Student: What is the target, and where does the binder sit?

Tutor: It is cytochrome c from a Chloroflexota bacterium. The site spans helices and loops, mixing nonpolar side chains with charged and polar ones.

Student: Here is the target sequence: MRRLVFWLALLGIALAACATNNTNSLPTDYASLAPPPGILDSPDAIAQGRVLFLQDCAACHGVRGDGRGKMRATFGPPPANFTDPVLRVQRTPQYLFWRISEGGRVEPFRAQGSIMPAWKYQLSEAERWQLVAFLRTLAP

And here is the starting minibinder, of 83 residues: DDEENLTPEERQIVDDINLKNEVMVFLIMYKQMPEKPSKEKLQKFKELVEKQAETVIDPEVKEAVAKALAFLDEKLNDPNYKP

Backbone model:
Amino acid sequence: MRRLVFWLALLGIALAACATNNTNSLPTDYASLAPPPGILDSPDAIAQGRVLFLQDCAACHGVRGDGRGKMRATFGPPPANFTDPVLRVQRTPQYLFWRISEGGRVEPFRAQGSIMPAWKYQLSEAERWQLVAFLRTLAP
Amino acid sequence: DDEENLTPEERQIVDDINLKNEVMVFLIMYKQMPEKPSKEKLQKFKELVEKQAETVIDPEVKEAVAKALAFLDEKLNDPNYKP
Repeated sequence: MRRLVFWLALLGIALAACATNNTNSLPTDYASLAPPPGILDSPDAIAQGRVLFLQDCAACHGVRGDGRGKMRATFGPPPANFTDPVLRVQRTPQYLFWRISEGGRVEPFRAQGSIMPAWKYQLSEAERWQLVAFLRTLAP
Repeated sequence: DDEENLTPEERQIVDDINLKNEVMVFLIMYKQMPEKPSKEKLQKFKELVEKQAETVIDPEVKEAVAKALAFLDEKLNDPNYKP
């Protein structure tokens, strides 16, 4: 009885840990994604990611990624500041890929009033990883 | 791409490109917004676009801006518009 209760308690702790991570963690299918090998440090991917960022992101996030784009003043809550070191520590490549792909269409961002588009409808998977490669350069 | 090191002509090219991107992103964002902006917010954005458009020289950018302004005017002039 004591040994069985001990194993059930350990199993329950593991399940609770998984449930706790769902409020600040990306979905499991995104967490398991691997970027194409070498893309995150590829100079060509970073350069292409910058082009895409200026085209699709900078209107809200600012050309420097500081969250000070001209459209933010008009339409919505402040977008992320990619130069913030606190966000850098908390934002894995898979997290950034998820945010770009789904935008404000998923929880918790929908409930927070996010207006960020889901870019999976406009950008290929490779292009979204190129954006991730570029975004990582904004916060040293 | 430091704006402080650009000639006036280079700065205008950059500003034209940025404005085109801004109006294109607006249209994508608007389509996906679950709650549409108030007319007050649309009017503010229209004024921002118009101010930037005063110096546009690229014909492709002029066309993109004209389409965005026409879309904004359609919504602003719609008596049945619901945010």

How do they meet?

Tutor: Mainly through the binder's first helix, with support from its second helix and loops. All structures, and all effects on binding, are computed rather than measured. Each candidate is compared with the parent sequence, the best design so far.

Student: What does P37→A/K41→E/F45→W do?

Tutor: Predicted binding is about unchanged, so the parent sequence stays. Loop residue 37 and second-helix residue 45 lose contact with target F75, while E41 adds a hydrogen bond to target T74, perhaps compensating.

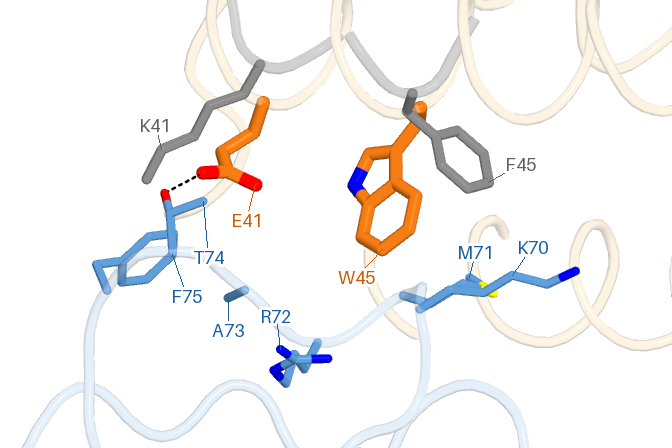
K41→E/F45→W near target M71, T74 and F75, with old side chains gray, new ones orange and target residues blue. Only one of the repeated predictions is pictured each time, with dashes for its possible hydrogen bonds; the text counts only contacts that most of the models share.

Student: And D1→P/F26→Q/M29→L?

Tutor: A large predicted loss, with no reliable placement of the binder. Originally D1 forms a salt bridge with target R50, while first-helix F26 and M29 lie against target F75. Removing that charge and altering the nonpolar cover could both matter.

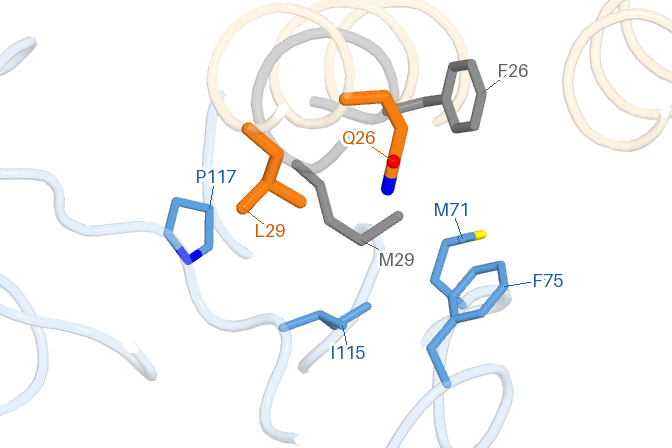
F26→Q/M29→L beside target M71, F75 and I115.

Student: How about I28→L/Q32→A?

Tutor: The calculation strongly disfavors it and leaves the binding mode uncertain. In the parent's first helix, I28 nestles against target P117, W119 and Q122, and Q32 hydrogen-bonds to the backbone of target A118. Alanine cannot supply that bond, and leucine branches differently.

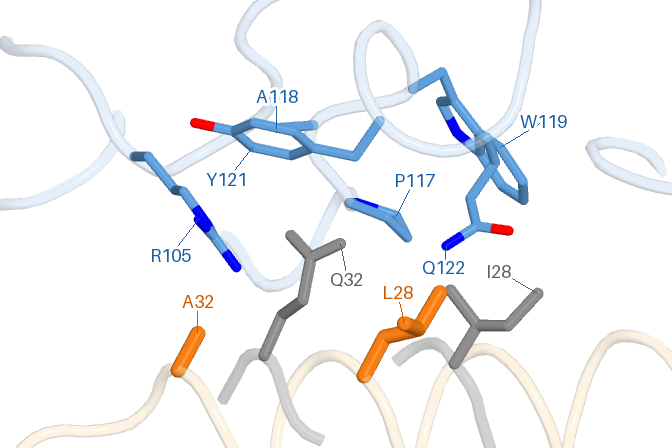
I28→L/Q32→A near target P117, A118, W119 and Q122.

Student: What happens with E22→Y/I28→V/K44→R?

Tutor: It is predicted to destabilize the complex greatly. Positions 22 and 28 keep their partners, but second-helix residue 44 leaves target T74. Y22 reaches target K70, possibly disturbing binder Q52, whose hydrogen bond to that lysine disappears. Binder N21 also loses its bond to the backbone of target L54.

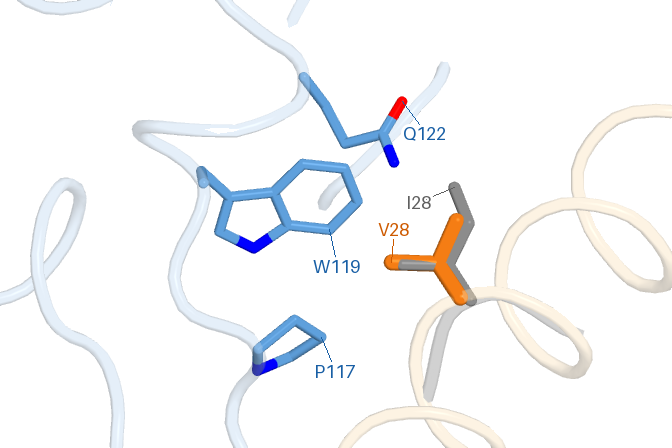
I28→V beside target P117, W119 and Q122.

Student: And Q32→I/L42→R/L48→V?

Tutor: This candidate is heavily disfavored by the calculation and cannot be placed with confidence. The second-helix leucines only graze the target, so replacing them might disturb the binder's own fold. Isoleucine also cannot reproduce Q32's hydrogen bond.

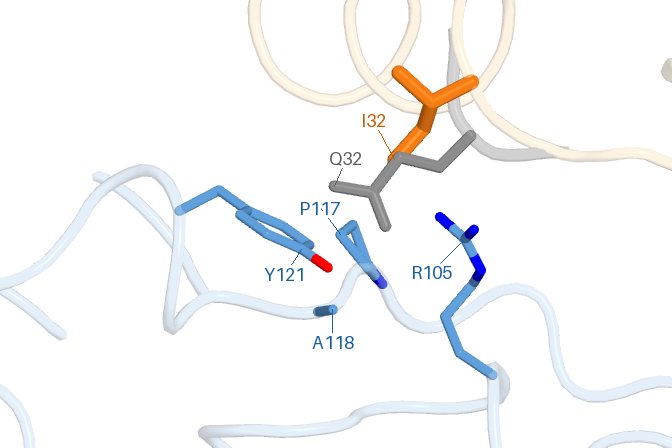
Q32→I laid onto the parent's pose, near target P117 and A118.

Student: What about N21→S/F26→L/F45→W?

Tutor: The predicted loss is large, and no dependable arrangement emerges. W45 appeared in a neutral candidate, which casts suspicion on the others: serine may fall short of target L54's backbone, and leucine lacks the ring that met target F75.

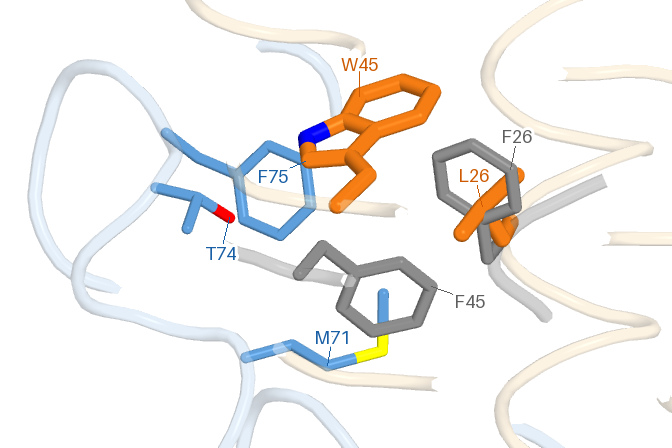
F26→L/F45→W near target M71, T74 and F75.

Student: How does I13→A/N18→F/E22→M fare?

Tutor: It is predicted to stabilize the complex and becomes the parent sequence. In the first helix, N18 had no lasting contact, whereas F18 reaches target A58, A59, V63 and K70. M22 keeps target A59 and M71, nonpolar neighbors that plausibly suit it better than glutamate. Position 13 stays off the interface. No single replacement can take the credit.

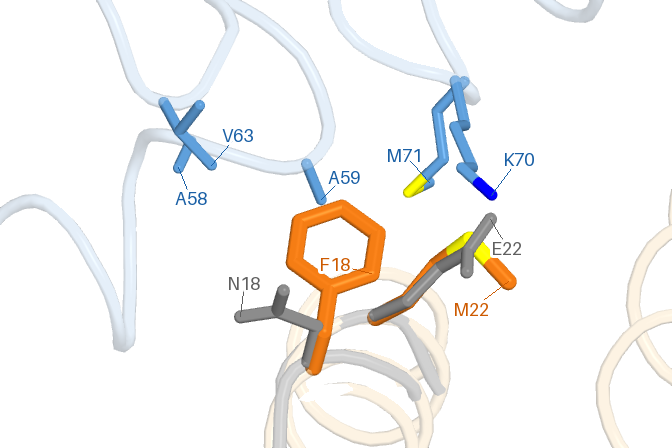
N18→F/E22→M among target A58, A59, V63, K70 and M71.

Student: And N21→Q/Q32→F?

Tutor: A steep predicted loss, leaving the binder's position unresolved. Glutamine lengthens a side chain resting against target Q55, and phenylalanine removes the amide that bonded to target A118. Either could spoil the fit.

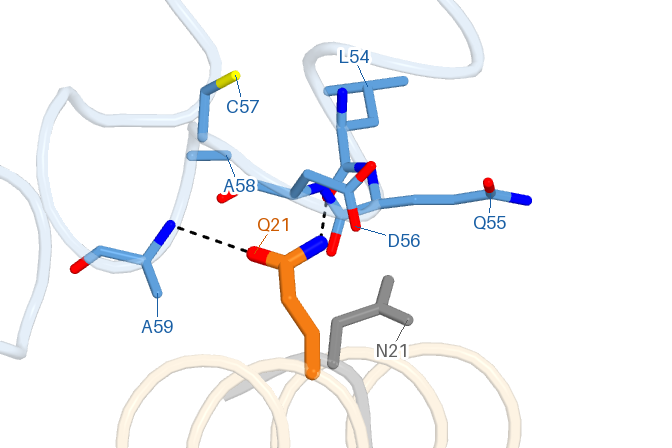
N21→Q near target L54, Q55 and D56.

Student: What comes of E3→L/Q52→E?

Tutor: The calculation favors it, and both replacements join the parent sequence. Second-helix E52 turns a hydrogen bond with target K70 into a salt bridge. L3 only brushes target R50, but neighboring D1 and D2 pair with that arginine, and binder F18 shifts toward target L54. Better charge matching is a likely explanation.

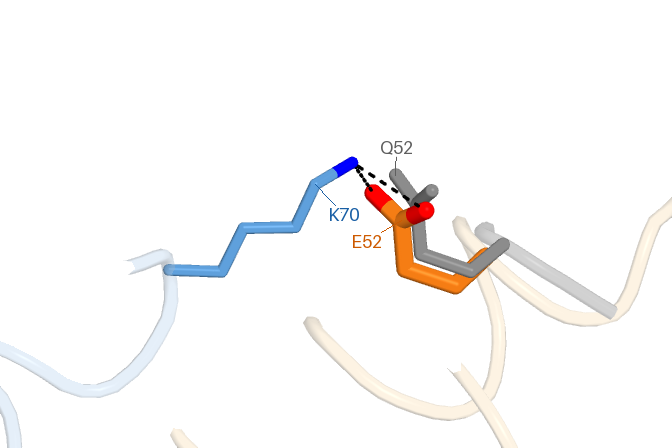
Q52→E beside target K70.

Student: What about F45→H/L48→A?

Tutor: It is predicted to destabilize the complex severely. H45 still meets target M71 and F75, though its more polar ring may suit them poorly. A48 loses leucine's contact with target K70.

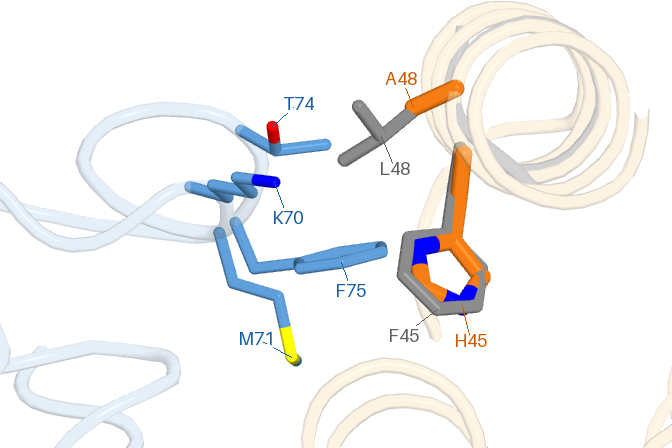
F45→H/L48→A near target K70, M71 and F75.

Student: And N21→T/I28→T?

Tutor: That brings a large predicted loss. T21 lacks the hydrogen bond to target L54, and T28 no longer reaches target Q122. Threonine also puts a hydroxyl beside target P117 and W119, probably a poor trade for isoleucine.

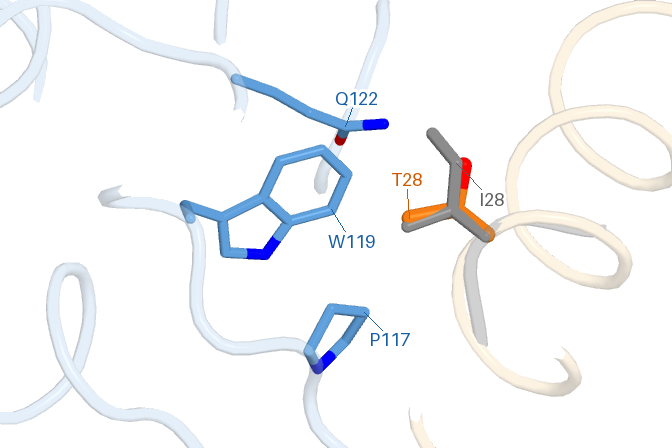
I28→T beside target P117, W119 and Q122.

Student: How does L42→I/F45→Y compare?

Tutor: It is essentially neutral in the calculation and is not carried forward. Y45 preserves contact with target M71 and F75, as a similar ring might, while position 42 gives up only a glancing touch.

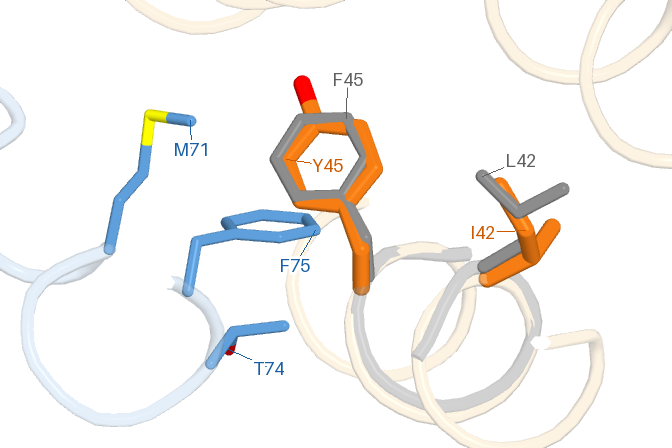
L42→I/F45→Y near target M71, T74 and F75.

Student: What does M29→W/F45→M/E52→D do?

Tutor: The calculation strongly disfavors it. W29 gains a hydrogen bond to the backbone of target S114 but abandons target M71 and F75, suggesting it is too bulky for methionine's place. M45 and D52 retain the old contacts, though they may still contribute to the loss.

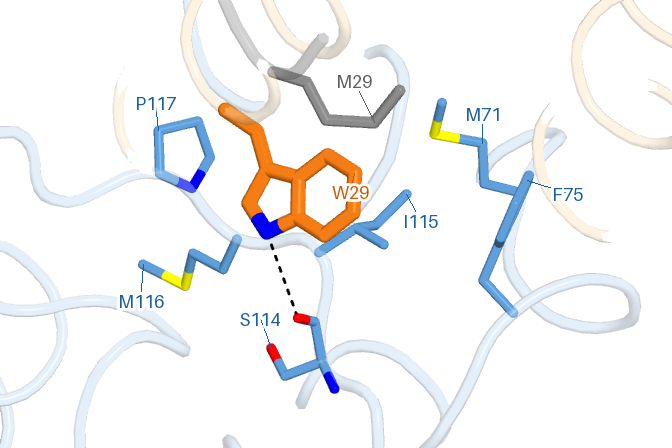
M29→W among target M71, F75, S114 and I115.

Student: And N21→M/E52→I?

Tutor: Predicted stability falls sharply. These nonpolar side chains forfeit the hydrogen bond to target L54 and the salt bridge to target K70, and binder F18 slips away from target L54 and V63.

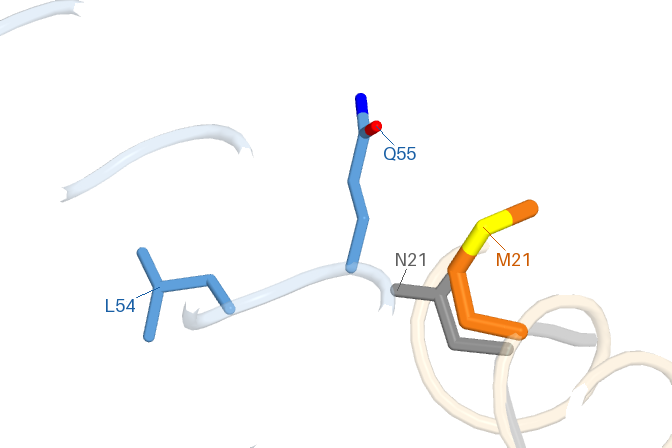
N21→M beside target L54 and Q55.

Student: What happens with M22→H/F26→L?

Tutor: A major predicted loss. H22 keeps target A59 and M71 as neighbors but is more polar, while L26 trades target F75 for M71. Binder N21's hydrogen bond also goes, so the cause may be distributed.

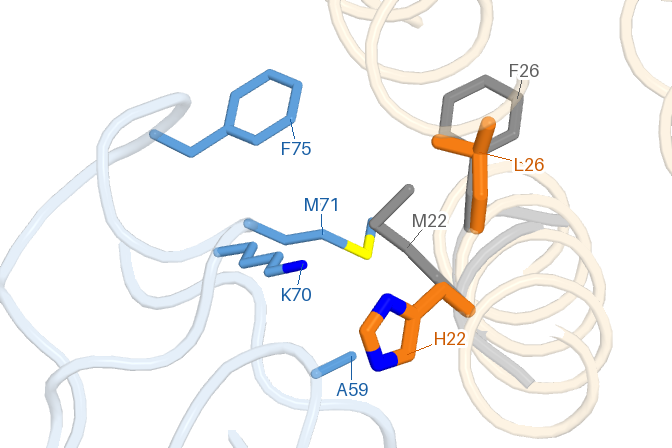
M22→H/F26→L near target A59, M71 and F75.

Student: How about M29→L/E52→L?

Tutor: It is predicted to destabilize the complex, though less drastically. L29 holds target F75 and I115 but loses target M71. L52 still lies against target K70, without a charge to pair with it.

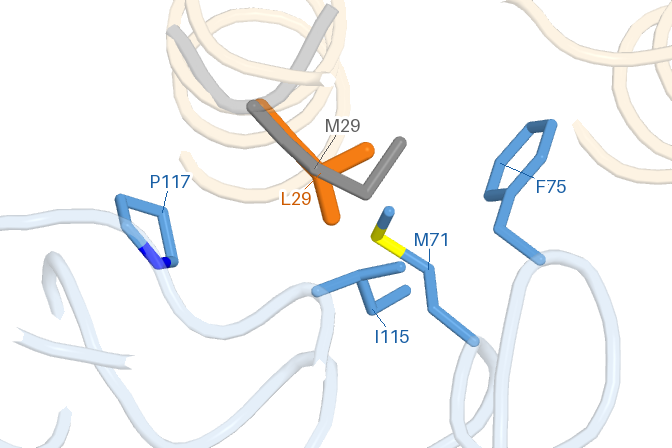
M29→L beside target M71, F75 and I115.

Student: Which design comes out best overall?

Tutor: The one carrying E3→L/I13→A/N18→F/E22→M/Q52→E, a large predicted gain over the start, with a confidently modelled interface.

Its sequence is: DDLENLTPEERQAVDDIFLKNMVMVFLIMYKQMPEKPSKEKLQKFKELVEKEAETVIDPEVKEAVAKALAFLDEKLNDPNYKP

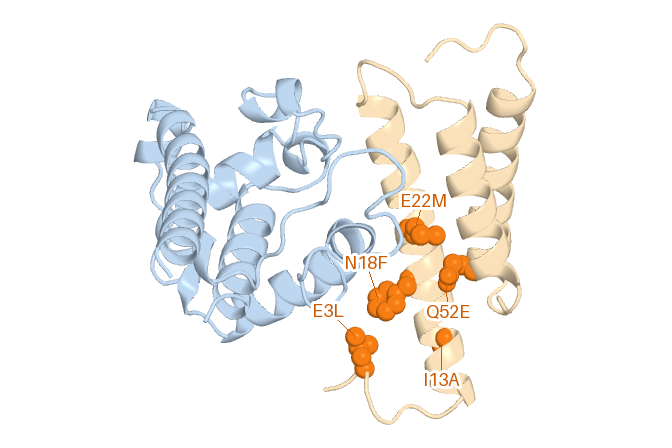
The final complex, with the target pale blue, the binder pale orange and side chains that differ from the start as orange spheres.

Student: So what does this target want from a binder?

Tutor: The predictions favor a nonpolar center: binder M22, F26, M29 and phenylalanine or tyrosine at 45 around target M71 and F75. On either side, they favor F18 against target L54 and V63, and I28 against target P117 and W119. Among polar contacts, they favor the amides of N21 and Q32 bonding to the target backbone, E52 facing target K70, and D1 and D2 near target R50.

Because replacements came in groups, these individual preferences are inferences. Still, the predictions argue against making the center more polar, reshaping I28 or M29, removing F26's ring, replacing either amide, or making position 52 nonpolar.